Student: The target is a bacterial DUF2190 family protein: MANLVITSARLVKGADEHQLTMPAGVAIVAGQYVRPDSVSGKWALGNAAAAGNIGDGFIALNSAAIGEPVTAVKGPCIVDIGEALAALGYGAVVYLADADGTLADAAGTVSTKVGNVVPGWGAVTPDKLLRVSLA

The starting minibinder is: SSEREAERLIAREADSREFQEFVRRAGPHFASDEALFNVIRDMAEVLSEDEFREWLREPAERMGQ

In silico complex, binder last:
Amino acid sequence: MANLVITSARLVKGADEHQLTMPAGVAIVAGQYVRPDSVSGKWALGNAAAAGNIGDGFIALNSAAIGEPVTAVKGPCIVDIGEALAALGYGAVVYLADADGTLADAAGTVSTKVGNVVPGWGAVTPDKLLRVSLA
Amino acid sequence: SSEREAERLIAREADSREFQEFVRRAGPHFASDEALFNVIRDMAEVLSEDEFREWLREPAERMGQ
């Protein structure tokens, strides 16, 4: 099991109605798995260590300090996370990890699919993209 | 539904040269036929018809390199 190292995120294709903007409740890095905190109305990090930590999952599209806005996205969509998928094969499943906000190449304690690796296209699109399937 | 729309798009494209070339050239890079066709379906759900055709052409070329 290897956690993905994600340093950037860019929405390549997705519908506006699958995006949500809320303030960061904690420091957030682009590409992290985030969930709404229903009490605060802010983003919290999610993880697969327990069912209660999964929440209503989105992928953050920007980094932010606490209190700054974060736009995050659900599927179906395609997100460019740079070279984070380079070691994964085409069609490989990407999961939520037990580490907070982290994606991985294998299921965490609670098996939680985030999406799968798809081939890129276009001049600036990397060879491997994340097709997000969060509902 | 997007799933039904994706299935209709795939059905229309299945006999096209672009689709057949994608399967032929890209297929060996996937672990199984199931993985390949899951990805095709996943892309058809999110891309417009024109974008899907572009996607079929470009990955096949890159992956065949």

All structures and effects here are computed predictions, not measurements.

The first mutation is D42M, in the binder's third helix, where Asp42 lies against the target's Arg131 and makes a backbone hydrogen bond with it. Is the prediction gain, loss or neutral?

Tutor: Gain. Met42 keeps both interactions and also reaches the target's Asn116, so the longer, nonpolar side chain probably covers more of this strand surface. This mutant becomes the reference.

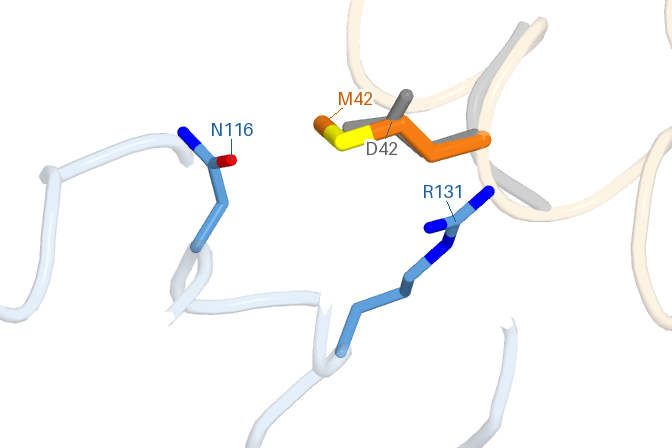
D42M beside the target's Asn116 and Arg131, with the old side chain gray, the new one orange and target residues blue. These views use one predicted model apiece and draw its polar contacts as dashes; a bond that most other predictions lack is treated as absent in the text.

Student: The binder's Glu45 and Glu51 form salt bridges with the target's Arg131 and Lys13, respectively. What is the predicted net effect of E45L with E51N?

Tutor: A large net loss, with no reliable bound arrangement. Removing both charges may unmoor the binder, though their shares can't be separated.

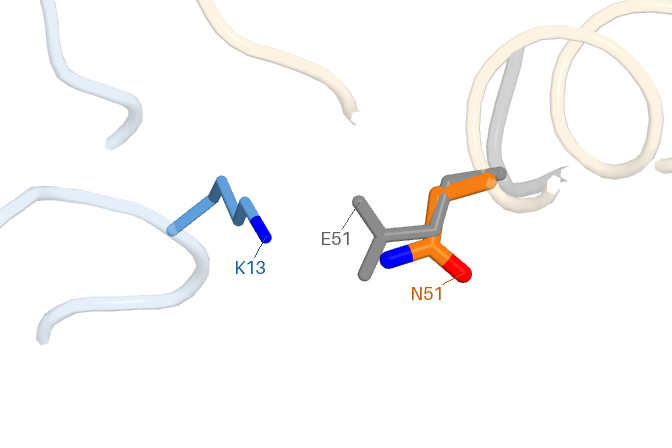
E51N near the target's Lys13, overlaid on the reference pose.

Student: The binder's Val46 nestles among the target's Lys13, Pro76, Cys77 and Ile78, while its Glu54 rests on the target's Trp121. What do V46I and E54D do to modelled binding?

Tutor: It is essentially unchanged, so the reference stays. Ile46 meets the same four residues, while the shorter Asp54 only grazes Trp121. Both changes seem tolerated, unless they offset each other.

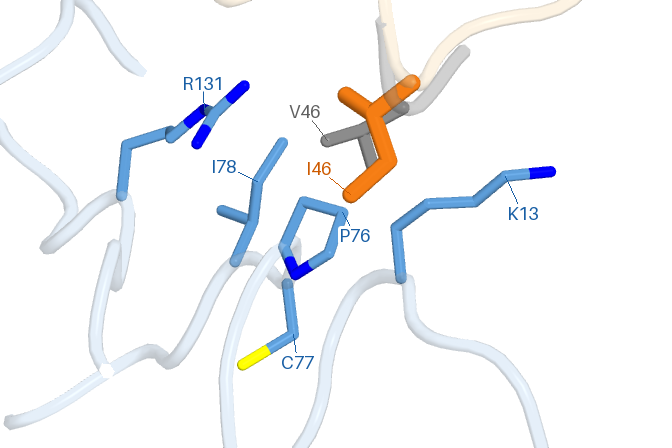
V46I among the target's Lys13, Pro76, Cys77, Ile78 and Arg131.

Student: Is E51R with E54D a predicted upgrade? These fourth-helix glutamates contact the target's Lys13 and Trp121, respectively.

Tutor: No, a steep downgrade. Neither new residue holds a steady contact, and the binder's Val46 loses Lys13 and Cys77. Since E54D seemed tolerable earlier, I suspect Arg51, whose positive charge would repel Lys13.

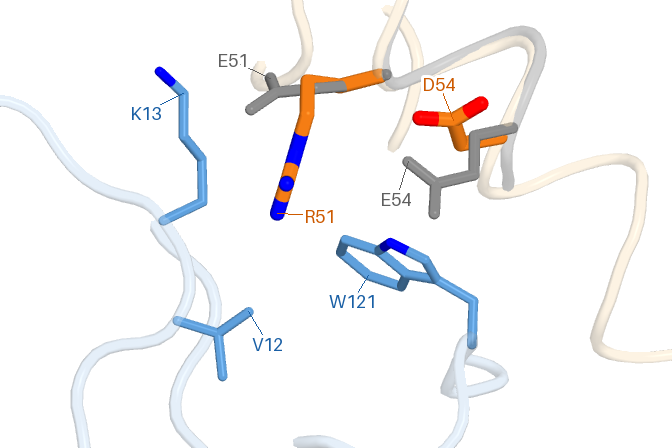
E51R and E54D with the target's Val12, Lys13 and Trp121.

Student: E45Q and E51Q replace the binder's salt-bridge partners for Arg131 and Lys13 with amides. Is stronger binding expected?

Tutor: No, predicted binding weakens. Each glutamine hydrogen-bonds to the same target residue as before. With reach preserved, the loss suggests that charge matters at one or both positions.

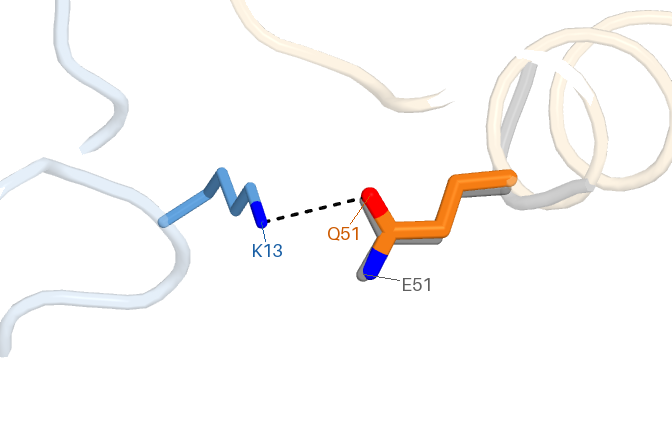
E51Q beside the target's Lys13.

Student: Phe30, in a binder loop, sits against the target's Tyr90 and Pro119. True or false: F30N is predicted to bind less tightly than the reference.

Tutor: True, by a wide margin, and no convincing complex emerges. A small polar amide is probably a poor substitute for a phenyl ring against those two target rings.

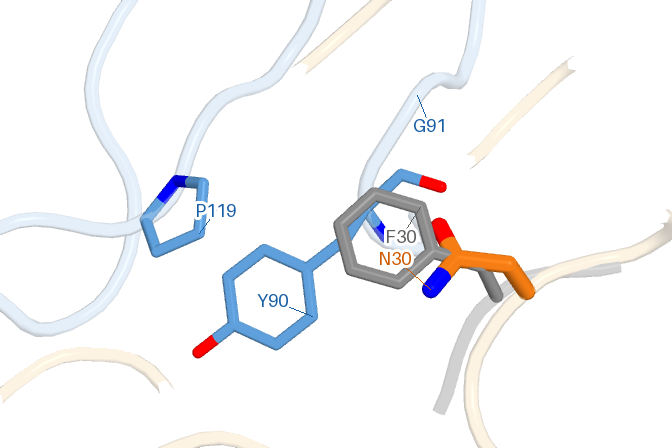
F30N with the target's Tyr90, Gly91 and Pro119.

Student: Now F30L changes that same contact, alongside M43Y. The binder's Met43, in the third helix, touches the target's Ile78, Val118 and Trp121. How would you label the prediction?

Tutor: A heavy loss, with the binder's placement uncertain. Leucine may cover too little, or rigid tyrosine may not fit where flexible methionine does. Either or both could be responsible.

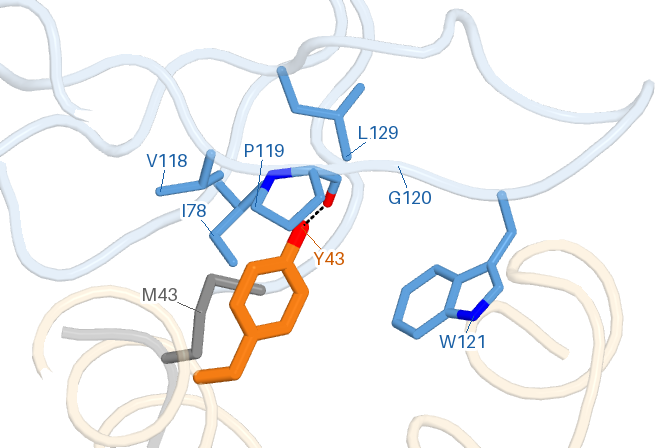
M43Y with the target's Ile78, Val118, Pro119, Gly120, Trp121 and Leu129.

Student: Pro59, in the binder's fourth helix, leans on the target's Pro119 and Trp121. What is the computed net effect of P59K?

Tutor: A net loss. Lys59 touches Pro119 and Gly120, hydrogen-bonds to the Gly120 backbone and forms a salt bridge with the target's Asp127. But it leaves Trp121, as does the binder's Glu54, while Leu47 and Glu51 stop packing against Lys13. The long side chain may shift the helix, costing more than its new bonds repay.

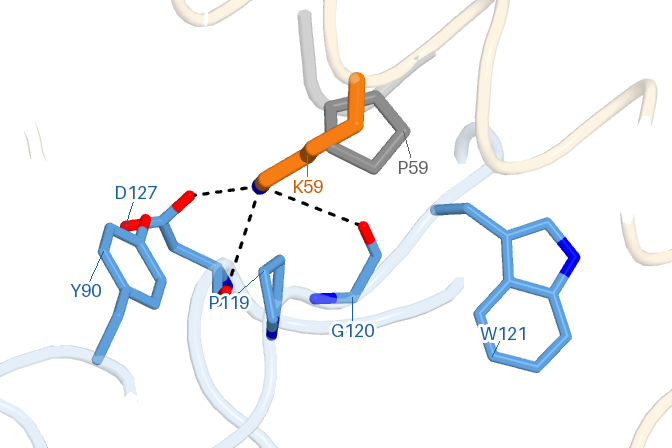
P59K with the target's Tyr90, Pro119, Gly120, Trp121 and Asp127.

Student: What follows from F30M, replacing the binder ring that meets Tyr90 and Pro119?

Tutor: Predicted binding becomes weaker. Met30 retains only Tyr90, although the binder's Val39 picks up Pro119. Being nonpolar seems insufficient; the broad, flat ring probably spans both partners best.

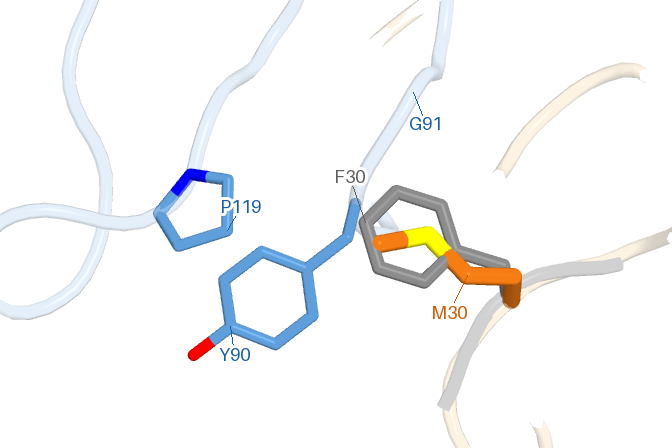
F30M with the target's Tyr90, Gly91 and Pro119.

Student: F30D with E51T alters both that ring contact and the salt bridge to the target's Lys13. Is it an upgrade in the predictions?

Tutor: No, a severe downgrade, without a dependable binding position. Aspartate would bring charge to a largely nonpolar patch, and threonine cannot form a salt bridge. Either could contribute.

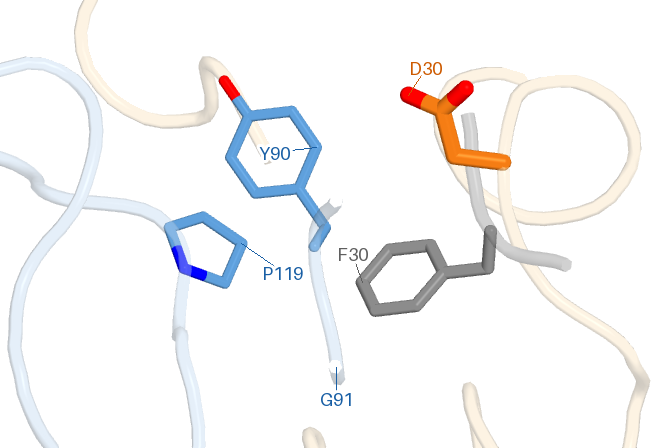
F30D near the target's Tyr90, Gly91 and Pro119, overlaid on the reference pose.

Student: P59W puts tryptophan where the binder's proline meets Pro119 and Trp121. Does it strengthen modelled binding?

Tutor: No, it weakens it. Trp59 keeps Pro119 and trades Trp121 for Tyr90. Elsewhere, the binder's Val46 loses Cys77, Glu58 stops packing against Trp121, and Met63 loses Pro119. Its bulk probably displaces its neighbors.

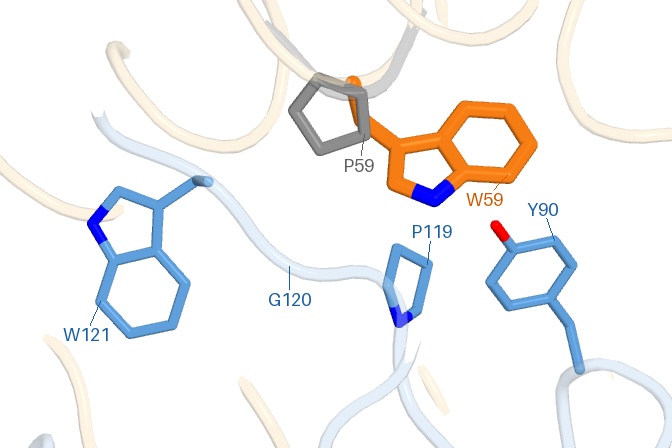
P59W with the target's Tyr90, Pro119, Gly120 and Trp121.

Student: P59V changes the same proline, together with D50R at a fourth-helix position lacking steady target contact. True or false: this mutant is expected to bind less tightly.

Tutor: False; it is predicted to bind more tightly and becomes the reference, carrying both mutations forward with D42M. Val59 touches only Pro119, Arg50 has no lasting partner, and the binder's Arg62 stops packing against Trp121, so contacts don't explain the gain. Compact valine might fit while restoring a helical backbone hydrogen bond, or Arg50 might act through overall charge. Neither can take sole credit.

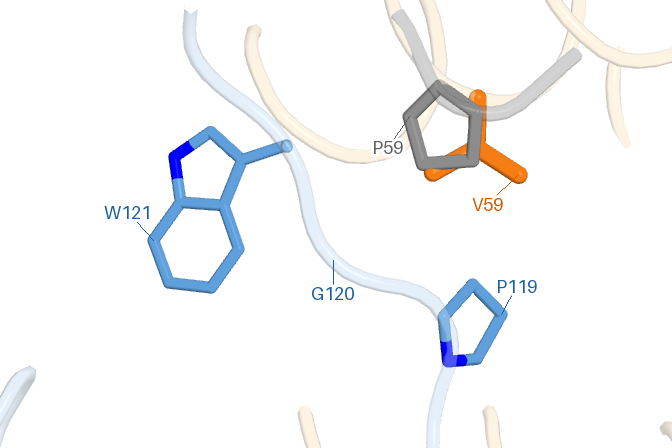
P59V with the target's Pro119, Gly120 and Trp121.

Student: Next, E51I with W55L. The binder's Glu51 pairs with Lys13, while its Trp55 lies against Pro119 and Trp121 and hydrogen-bonds to the Pro119 backbone. Predicted gain, loss or neutral?

Tutor: A major loss, and the complex cannot be placed with confidence. Isoleucine lacks the charge, and leucine lacks tryptophan's broad ring and hydrogen-bond donor. The pairing hides which matters more.

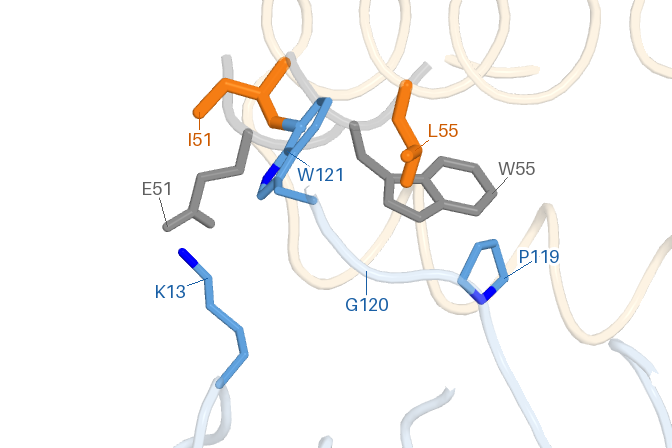
W55L and E51I with the target's Lys13, Pro119, Gly120 and Trp121.

Student: Leu47, in the loop between the binder's third and fourth helices, touches the target's Lys13 and Trp121. What is the expected net effect of L47A?

Tutor: A net loss. Ala47 keeps no steady target contact, probably because a methyl group cannot fill the space between Trp121 and the hydrocarbon stem of Lys13.

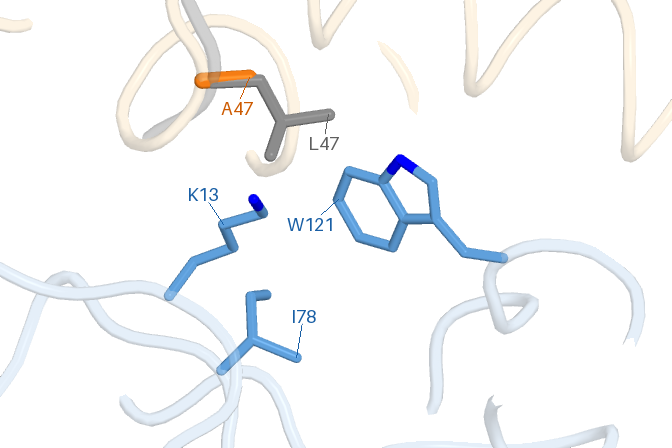
L47A with the target's Lys13, Ile78 and Trp121.

Student: The binder's Glu58 rests on Trp121 and hydrogen-bonds to the backbone of the target's Gly122. What consequence does E58K have?

Tutor: Hardly any is predicted, and the reference stays. Lys58 keeps Trp121 but drops the hydrogen bond. The binder's Glu54 loses Trp121, while Val39 gains packing with Pro119 and Arg62 with Asp127. A long side chain of either charge seems acceptable at 58.

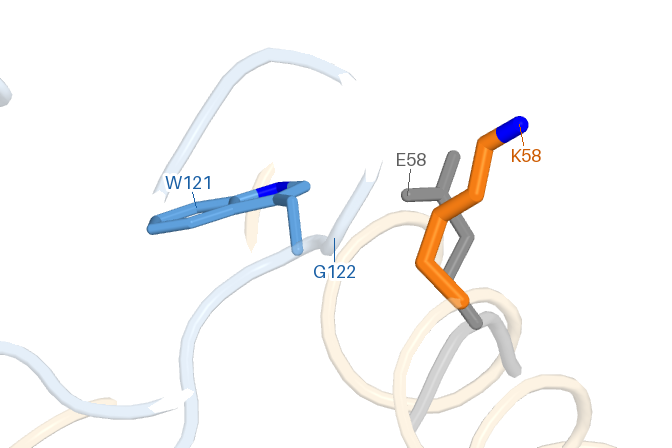
E58K with the target's Trp121 and Gly122.

Student: Is L47E with R62K a predicted upgrade? The binder's Leu47 contacts Lys13 and Trp121; its Arg62 hydrogen-bonds to the Gly120 backbone and forms a salt bridge with Asp127.

Tutor: No, a downgrade. Lys62 preserves both interactions, but Glu47 only brushes its partners. The binder's Val46 and Glu51 also lose packing against Lys13, and Glu54 against Trp121. Given L47A, losing leucine's nonpolar bulk is the likelier cause, though it isn't isolated here.

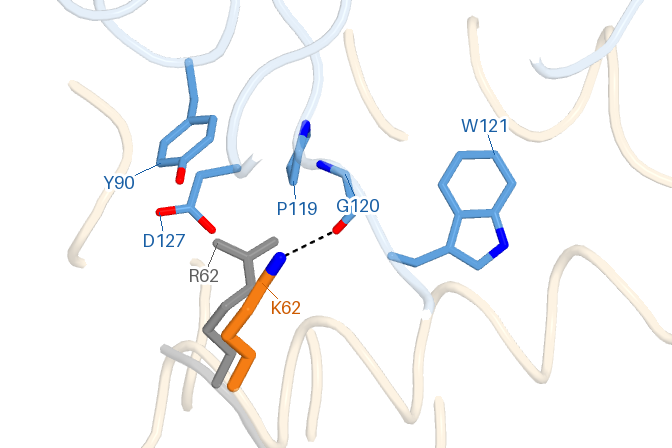
R62K with the target's Tyr90, Pro119, Gly120, Trp121 and Asp127.

Student: Which design is best overall?

Tutor: The one combining D42M, D50R and P59V, with a confidently modelled interface and much better predicted binding than the start: SSEREAERLIAREADSREFQEFVRRAGPHFASDEALFNVIRMMAEVLSEREFREWLREVAERMGQ

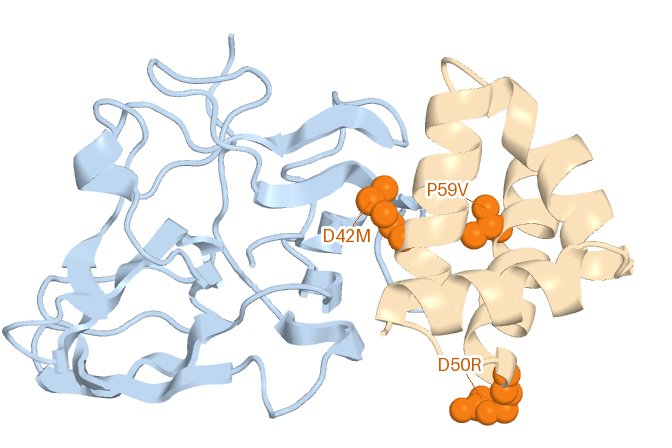
The final complex, with the target pale blue, the binder pale orange and side chains that differ from the start as orange spheres.

Student: What does this target want from a binder?

Tutor: The predictions favor a nonpolar center edged by complementary charges. On the binder, that means phenylalanine at 30 across the target's Tyr90 and Pro119, methionine at 42 against Asn116 and Arg131, valine or isoleucine at 46 by Ile78, and leucine at 47 between Lys13 and Trp121. Met43 and Trp55 also flank Trp121 and look worth keeping, though neither is changed alone.

At the edges, they favor binder glutamates at 45 and 51, facing the target's Arg131 and Lys13, and Arg62 pairs with Asp127. Position 59 does best with compact valine, accompanied by Arg50, while 54 and 58 appear more forgiving.

Avoid replacing Phe30, shrinking or charging Leu47, putting long or bulky residues at 59, and removing the negative charges facing Lys13 and Arg131.